Target, a Crp/Fnr family transcriptional regulator from Gudongella: MDALEKCILFKGVRLEEAIGLISGTNSLRRTYNAGDYIALEGEPCDHLSIILEGEIEIHKPFSSGKVVTINHFSAGDVFAESLVFSHKKEYPATVLSTTESVILMIPRDELVLLLTKNGRVLKNFAGVLSKRIHMLNDRITDLSLDTARKKIVNILLLEYSRQKSRYIALPYSRKKMAELINIPRPSLSRELIRMKEDGLIDFYKNRFKIIDLKALESILQQ

Starting design, a 66-residue minibinder: QEEEEEEEIIFFYFDAVFEYLANALDILILLFRRGDADDDDEELYDSLRDNFDFAYFLYRNFFRRR

In silico complex, binder last:
Amino acid sequence: MDALEKCILFKGVRLEEAIGLISGTNSLRRTYNAGDYIALEGEPCDHLSIILEGEIEIHKPFSSGKVVTINHFSAGDVFAESLVFSHKKEYPATVLSTTESVILMIPRDELVLLLTKNGRVLKNFAGVLSKRIHMLNDRITDLSLDTARKKIVNILLLEYSRQKSRYIALPYSRKKMAELINIPRPSLSRELIRMKEDGLIDFYKNRFKIIDLKALESILQQ
Amino acid sequence: QEEEEEEEIIFFYFDAVFEYLANALDILILLFRRGDADDDDEELYDSLRDNFDFAYFLYRNFFRRR
């Protein structure tokens, strides 16, 4: 009950309506103990899961035997949501219950009907996917581009390749630029000033001039 | 050995983000077709497109490095 109130899928939906939507589905509730596997990577998955109680982790084992924790979720969070439009209907990673948990499982076909009947839930579903995209992009960016300078250079070289010009107008504001590369706006501003001082670029608002292209390319290779 | 492991992890994240992006864009197209989309949904679409372009360019750079 309280978990549905904080579940982003039902944001802006009255609790009574959310309960009614779920009650109209062939959903299942399952209880797990701490340490139980809810699903293993590669197992068939045909449902969206909502955590009603407890906490879970998404684990991905790699060829070295190292296991990486991809996500941690708690009551009100959803998982397996990416499978609605996926060609591959298998869990992409292992799901571990880290505490005692209660999981609500909504079959994919029931979820699709629910989304088509309720535009607010459909919009909220897009919001869930966006949240996951943001988290994944942050991890890619942090692993691949470990400095603010590298993150800025990646944007500039992307636009250089697209616009075919050393004179670049970004299609978004400084605020959006900072959000895209997941650094605080003051940190972005300071690094841009340092790059200008180093003779790498010049800039005004969202307009940039690449001064030393080879230096920028070298920075990405570091 | 650890560099190969980091690359494997990074490529897993790339595969995941592209799948999520494809799904999110499909959802937004459905909203636009229904006439239910508002300015926030258009801003989200633009943001997702920018995220896709950023990630794809970075992904291509990783392939060039091997």
């Amino acid at each position: 009950m309280d978990a549905l109130e904080k579940c982003i899928l039902f944001k802006g939906v009255r609790l009574e309506e959310a309960i009614g939507l779920i009650s109209g589905t062939n959903s299942l509730r399952r209880t797990y103990n701490a340490g139980d596997y809810i699903a293993l990577e590669g197992e068939p998955c045909d449902h969206l899961s909502i955590i009603l109680e407890g906490e879970i982790e998404i684990h991905k084992p790699f060829s070295s035997g190292k296991v990486v924790t991809i996500n941690h979720f708690s009551a009100g969070d959803v998982f397996a949501e990416s499978l609605v439009f996926s060609h591959k209907k298998e869990y992409p990673a292992t799901v571990l219950s880290t505490t005692e948990s209660v999981i609500l499982m909504i079959p994919r076909d029931e979820l699709v009907l629910l989304l088509t009947k309720n535009g607010r839930v459909l919009k909220n579903f897009a919001g869930v996917l966006s949240k996951r995209i943001h988290m994944l992009n942050d991890r890619i960016t942090d692993l691949s581009l470990d400095t603010a300078r590298k993150k800025i250079v990646n944007i500039l070289l992307l636009e250089y390749s697209r616009q075919k010009s050393r004179y670049i107008a970004l299609p978004y504001s400084r605020k959006k630029m900072a959000e895209l590369i997941n650094i605080p706006r003051p940190s972005l501003s300071r690094e841009l000033i340092r790059m200008k001082e180093d003779g790498l670029i010049d800039f005004y608002k969202n307009r940039f001039k690449i001064i030393d292209l080879k230096a920028l390319e070298s920075i990405l290779q570091q | 050995q650890e560099e190969e492991e980091e690359e494997e992890i990074i490529f897993f994240y790339f595969d995941a983000v592209f799948e999520y992006l494809a799904n999110a864009l499909d959802i937004l197209i459905l909203l636009f077709r229904r006439g239910d989309a508002d300015d926030d949904d258009e801003e989200l679409y633009d943001s997702l497109r920018d995220n896709f372009d950023f990630a794809y360019f970075l992904y291509r750079n990783f392939f060039r490095r091997r």

The site follows the target's helical surface from about Leu122 to Ser144, flanked by Phe85, a strand region around Phe62 and Ile70, and another helix carrying Leu157 and Leu158. The binder covers it with two helices joined by a loop. Nothing here is measured: every structure and outcome is a prediction. Each variant is built on the template, the best design so far.

## Asp26 to Ile

Asp26, in the binder's first helix, makes no steady contact with the target. The predicted effect of Asp26 to Ile on binding is an improvement. Ile26 rests against target Phe85, and a greasy side chain probably suits that ring better than a carboxylate does. This variant becomes the template.

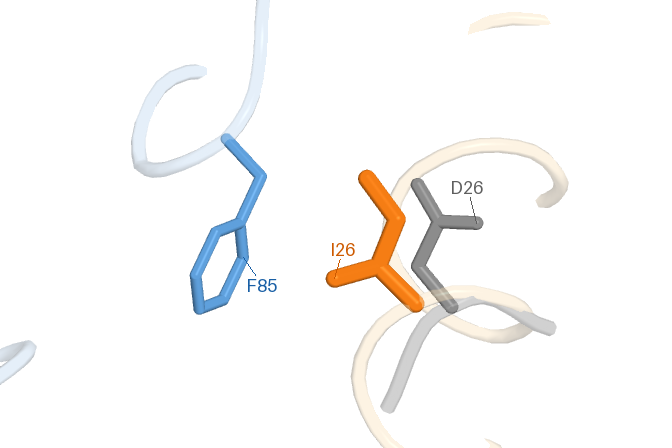
Asp26 to Ile beside target Phe85, with the old side chain gray, the new one orange and target residues blue. These views use one predicted model apiece and draw its polar contacts as dashes; some don't hold up in repeat predictions, and the text doesn't count them.

## Ile26 to Asn

The binder's Ile26, now touching target Phe85, changes to Asn. With this edit, binding is expected to be severely compromised. No reliable complex emerges. Asn is polar like the original Asp, which suggests a preference for nonpolar contact here, though that alone hardly explains so large a loss.

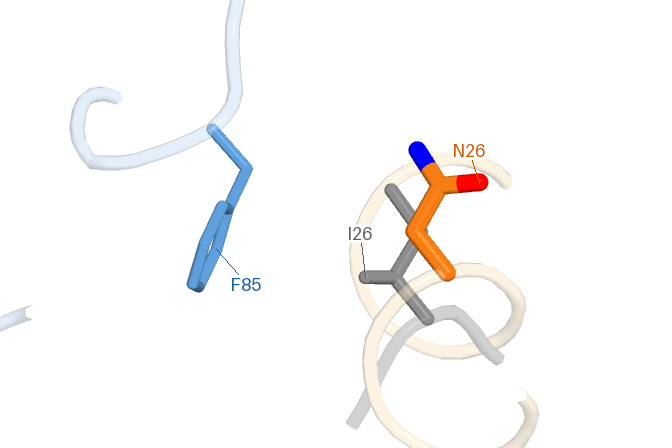
Ile26 to Asn beside target Phe85.

## Glu8 to Val, Tyr20 to Met

Binder Glu8 touches target Phe62 and hydrogen-bonds to Ser63. Binder Tyr20 hydrogen-bonds to target Glu81 and lies among Ser82, Leu129, Arg132, Ile133 and Leu136. Together, the edits are predicted to render the binder less potent than the template. Its placement becomes uncertain. Neither Val nor Met can reproduce those hydrogen bonds, but the pair does not reveal which edit matters more.

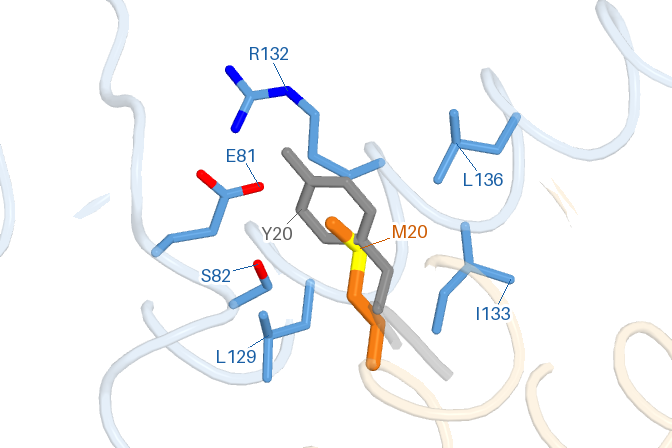
Tyr20 to Met amid target Glu81, Ser82, Leu129, Arg132, Ile133 and Leu136.

## Val17 to Trp, Asn23 to Tyr

Binder Val17 meets target Ile133, Leu136 and Ile140, while binder Asn23 touches Phe85 and hydrogen-bonds to the backbone of target Ser82 and Phe85. Versus the template, this variant is predicted to be the weaker binder. Trp17 gains a hydrogen bond to target Asn137 but leaves Ile140, and Tyr23 loses both backbone bonds. The binder shifts and its Ile26 parts from Phe85, suggesting that the added bulk fits poorly.

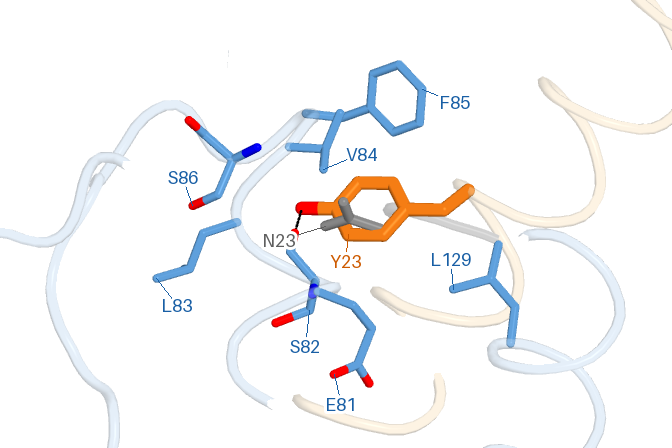
Asn23 to Tyr near target Ser82, Phe85 and Ser86.

## Tyr13 to Leu

Binder Tyr13 nestles among target Ile70, Leu136, Arg139, Ile140 and Leu143. The Leu variant is predicted to bind less tightly than the template. It finds no dependable position on the target. Being hydrophobic is apparently not enough: Leu probably cannot span the surface that the aromatic ring covers.

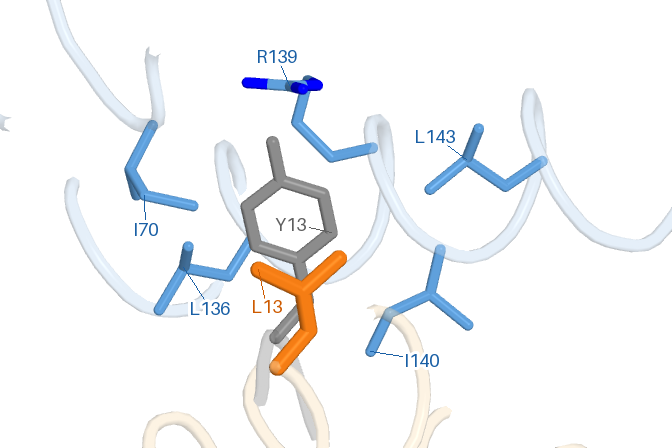
Tyr13 to Leu amid target Ile70, Leu136, Arg139, Ile140 and Leu143.

## Asp38 to Asn

Asp38, in the binder's loop, forms a salt bridge with target Lys123. The predicted effect of Asp38 to Asn is neutral. Asn38 only grazes the lysine. The bridge seems dispensable, perhaps because binder Asp41 also pairs with Lys123. The template is unchanged.

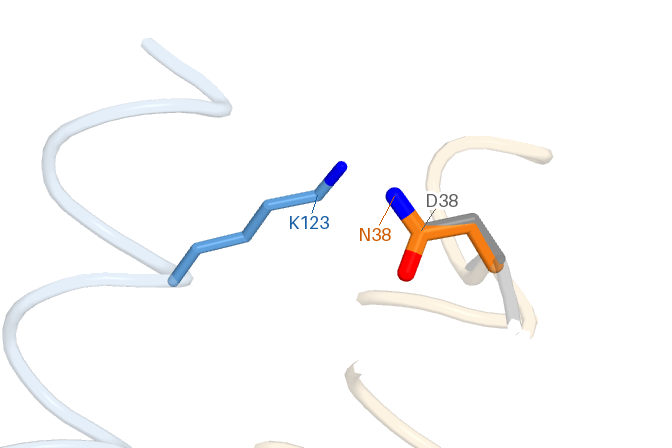
Asp38 to Asn beside target Lys123.

## Val17 to Ala, Tyr20 to Asp

Binder Val17 and Tyr20 share target Ile133 and Leu136, and Tyr20 also bonds to Glu81. If both edits were made, binding would be expected to suffer badly. The binder has no convincing placement. Ala offers less nonpolar surface, while Asp would bring a negative charge near hydrophobic residues and acidic Glu81; either could be responsible.

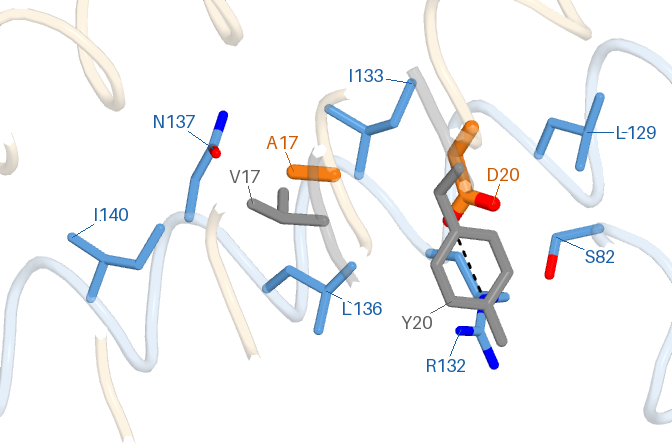
Tyr20 to Asp and Val17 to Ala near target Leu129, Ile133, Leu136 and Ile140.

## Leu30 to Ser, Leu44 to Trp

Binder Leu30 touches target Leu122, and Leu44, in the second helix, touches target Ala126. These edits are predicted to leave the binder about as potent as the template. Ser30 nearly loses Leu122, while Trp44 keeps Ala126 and adds a hydrogen bond to target Ser130. A loss and a gain may cancel, or both may be minor. Neither edit is kept.

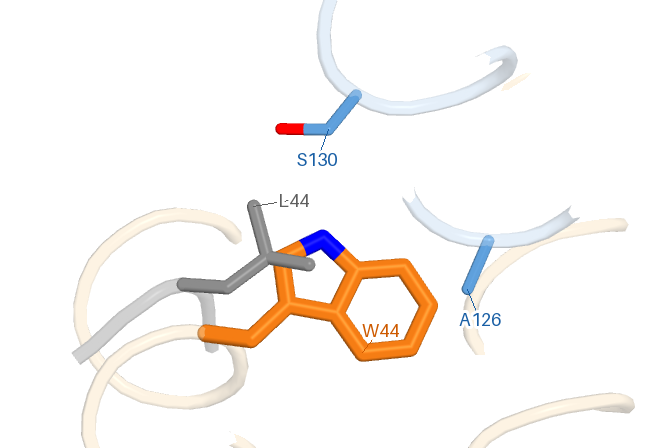
Leu44 to Trp beside target Ala126 and Ser130.

## Ile10 to Ala, Leu58 to Ile

Binder Ile10 contacts target Leu143, and binder Leu58 contacts target Ile140, Ser144 and Leu145. Against the template, this variant is predicted to be the weaker binder. Ala10 scarcely reaches Leu143, and Ile58 retains only Ile140. Binder Asp53 also loses its salt bridge to target Arg162. Shortening one side chain and moving the branch of another seems to loosen the fit.

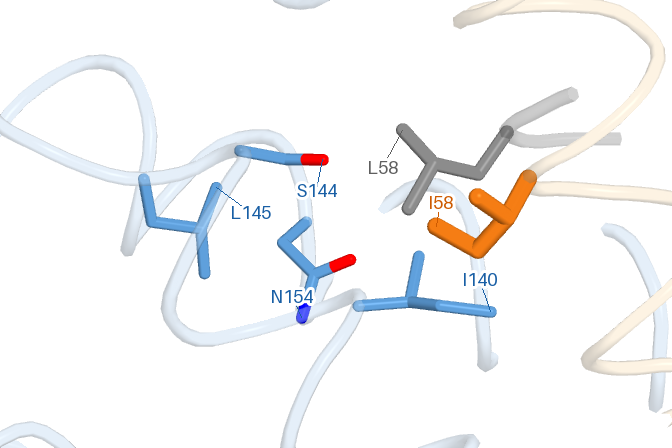
Leu58 to Ile near target Ile140, Ser144 and Leu145.

## Phe12 to Tyr, Arg65 to Glu

Binder Phe12 lies against target Lys60, Ile70 and Pro92, while Arg65, near the binder's end, just brushes target Gln221. The modelled complex with this variant is less tight than the template's. Tyr12 trades Pro92 for target Phe62, Glu65 hardly meets the target, and the binder's Asp53 bridge to Arg162 disappears. These changes do not single out a cause.

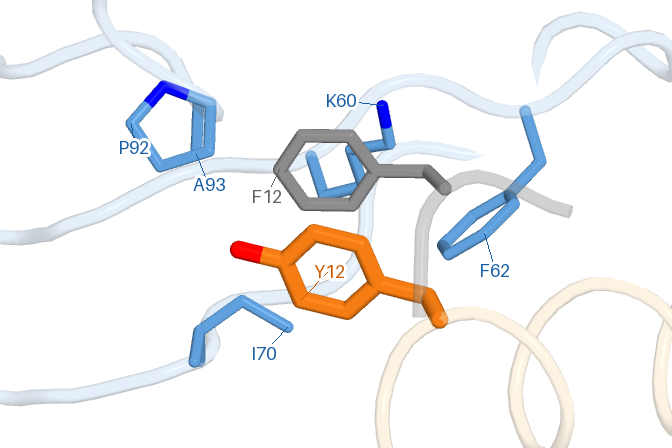
Phe12 to Tyr near target Lys60, Phe62, Ile70 and Pro92.

## Tyr13 to Gln, Phe57 to His

Binder Tyr13 covers the patch around target Leu136 and Ile140, and binder Phe57 meets target Asn154, Leu157 and Leu158. The predicted effect of the two edits is a large reduction in binding. No trustworthy complex forms. Both put more polar side chains against largely hydrophobic surfaces, plausibly weakening the hold of both helices.

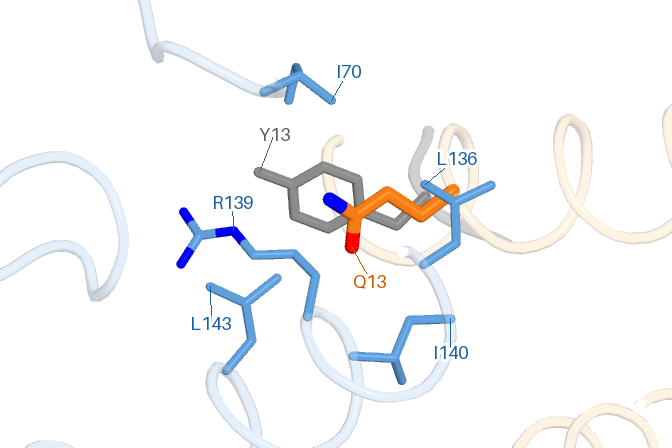
Tyr13 to Gln amid target Ile70, Leu136, Arg139, Ile140 and Leu143.

## Phe57 to Glu

Here binder Phe57, which sits against target Asn154, Leu157 and Leu158, changes alone. With Glu in its place, binding is expected to be compromised. Glu57 has no lasting target contact, and nearby binder Asp53 and Phe54 lose contacts too. A carboxylate is likely a poor partner for the two leucines.

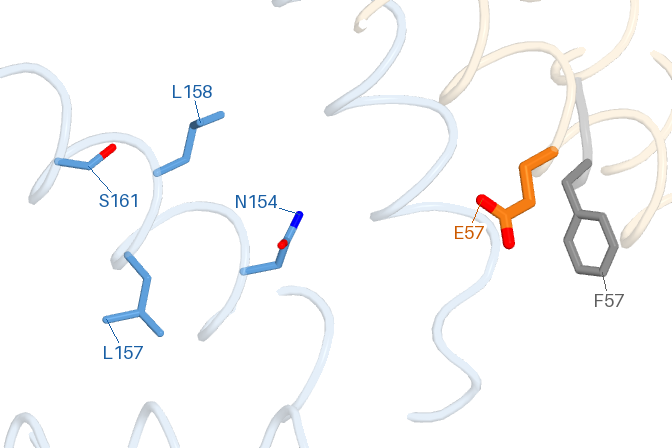
Phe57 to Glu near target Asn154, Leu157, Leu158 and Ser161.

## Val17 to Ile, Phe54 to His

Binder Val17 touches target Ile133, Leu136 and Ile140, and binder Phe54 touches target Thr141, Asn154, Ile155, Leu180 and Ile181. The pair of edits is predicted to render the binder more potent than the template. Ile17 exchanges Ile140 for target Asn137, His54 lies against Asn137 and Leu158, and binder Ser47 and Asn51 gain hydrogen bonds to target Ser130. The second helix seems to settle differently, though neither edit can take sole credit. Both enter the template.

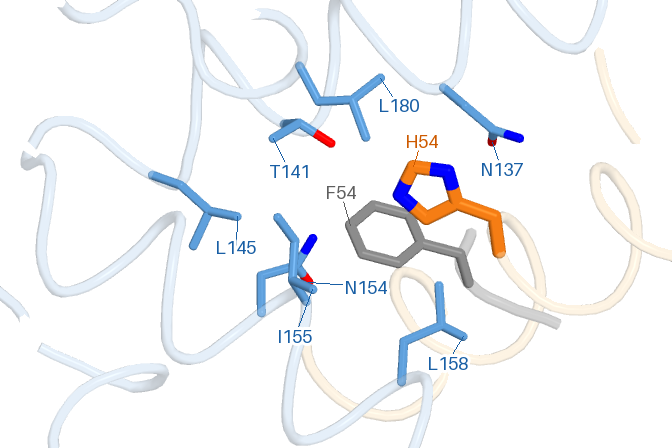
Phe54 to His near target Asn137, Thr141, Asn154, Ile155, Leu158 and Leu180.

## Leu30 to Ile, Asp36 to Met

In the current template, Leu30 contacts target Phe85 and Leu122, while loop residue Asp36 only skims target Gly119 and Lys123. This variant is expected to be the stronger binder of the two. Ile30 keeps both contacts and adds target Thr116. Met36 settles onto Gly119, and its backbone hydrogen-bonds to Lys123. Fuller nonpolar coverage of this end of the site may explain the gain, and both edits are carried forward.

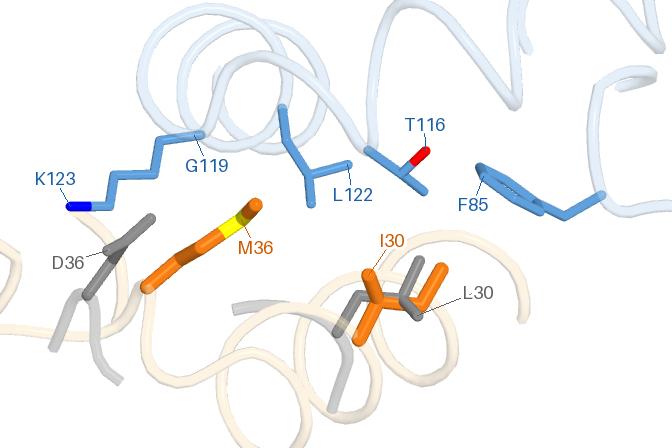
Leu30 to Ile and Asp36 to Met near target Phe85, Thr116, Gly119, Leu122 and Lys123.

## Ala24 to Leu, Leu58 to Ala

Binder Ala24 lightly touches target Leu129, and binder Leu58 now rests on target Asn137 and Ile140. The variant is expected to bind much less tightly than the template. Leu24 reaches target Ala126 and Leu129, whereas Ala58 has no stable contact. Crowding at 24, lost packing at 58, or both could account for the drop.

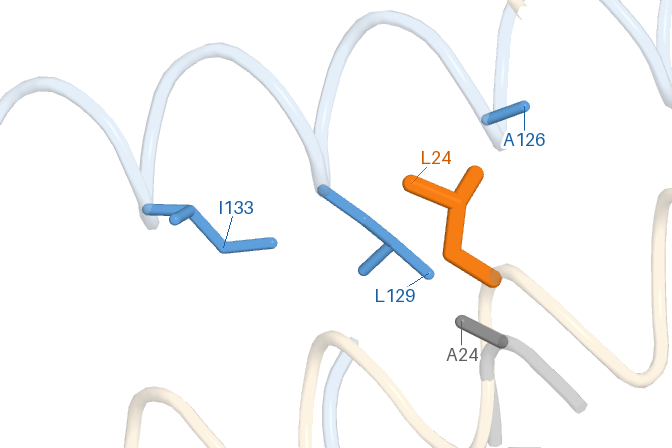
Ala24 to Leu near target Ala126, Leu129 and Ile133.

## Glu8 to Leu, Phe12 to Ala

Binder Glu8 touches target Phe62 and hydrogen-bonds to Ser63, and binder Phe12 contacts target Lys60 and Ile70. The predicted effect of these edits is a reduction in binding. Neither new residue holds a steady contact. Binder Glu5 takes up Phe62 and Ser63 but releases target Ser64, which apparently does not make up for the missing ring and polar contacts.

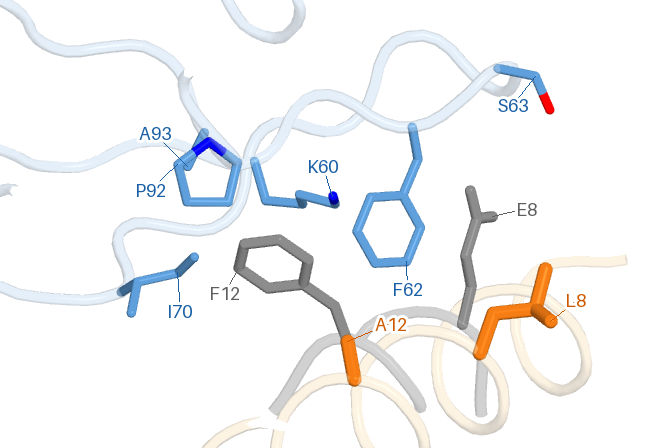
Phe12 to Ala and Glu8 to Leu near target Lys60, Phe62, Ser63 and Ile70.

## The final design

The best design overall carries Val17 to Ile, Asp26 to Ile, Leu30 to Ile, Asp36 to Met and Phe54 to His. It is predicted to bind far better than the starting design, with a confidently modelled interface.

Final sequence: QEEEEEEEIIFFYFDAIFEYLANALIILIILFRRGMADDDDEELYDSLRDNFDHAYFLYRNFFRRR

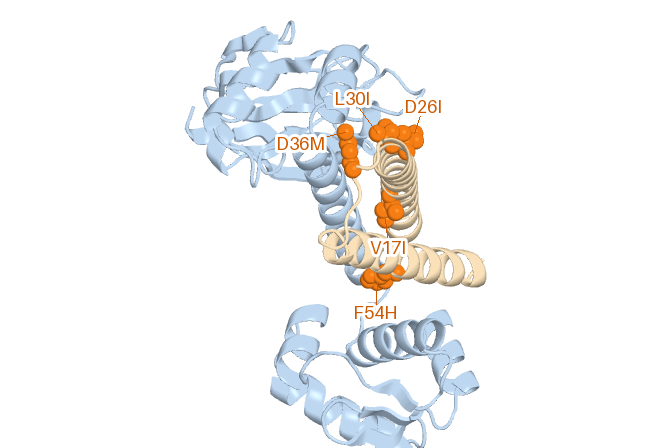
The final complex, with the target pale blue, the binder pale orange and side chains that differ from the start as orange spheres.

## What the target wants

The predictions favor a largely hydrophobic first helix with well-placed polar groups. Binder Tyr13 supplies a broad ring over target Leu136, Ile140 and Leu143, and Ile26 supplies a nonpolar partner for Phe85. On the second helix, Phe57 covers target Leu157 and Leu158. Single edits support each of these choices.

Evidence from paired edits is less direct. It favors keeping binder Tyr20 bonded to target Glu81, Asn23 bonded to the target backbone, and Glu8, Phe12 and Leu58 in place. It also favors Ile17 with His54, and Ile30 with Met36. The charge on binder Asp38 appears optional.

The predictions argue against polar or charged side chains at binder positions 26 and 57, and against giving up the ring at 13. They also caution against bulky rings at 17 and 23 together, and against trimming side chains that fill the interface down to Ala.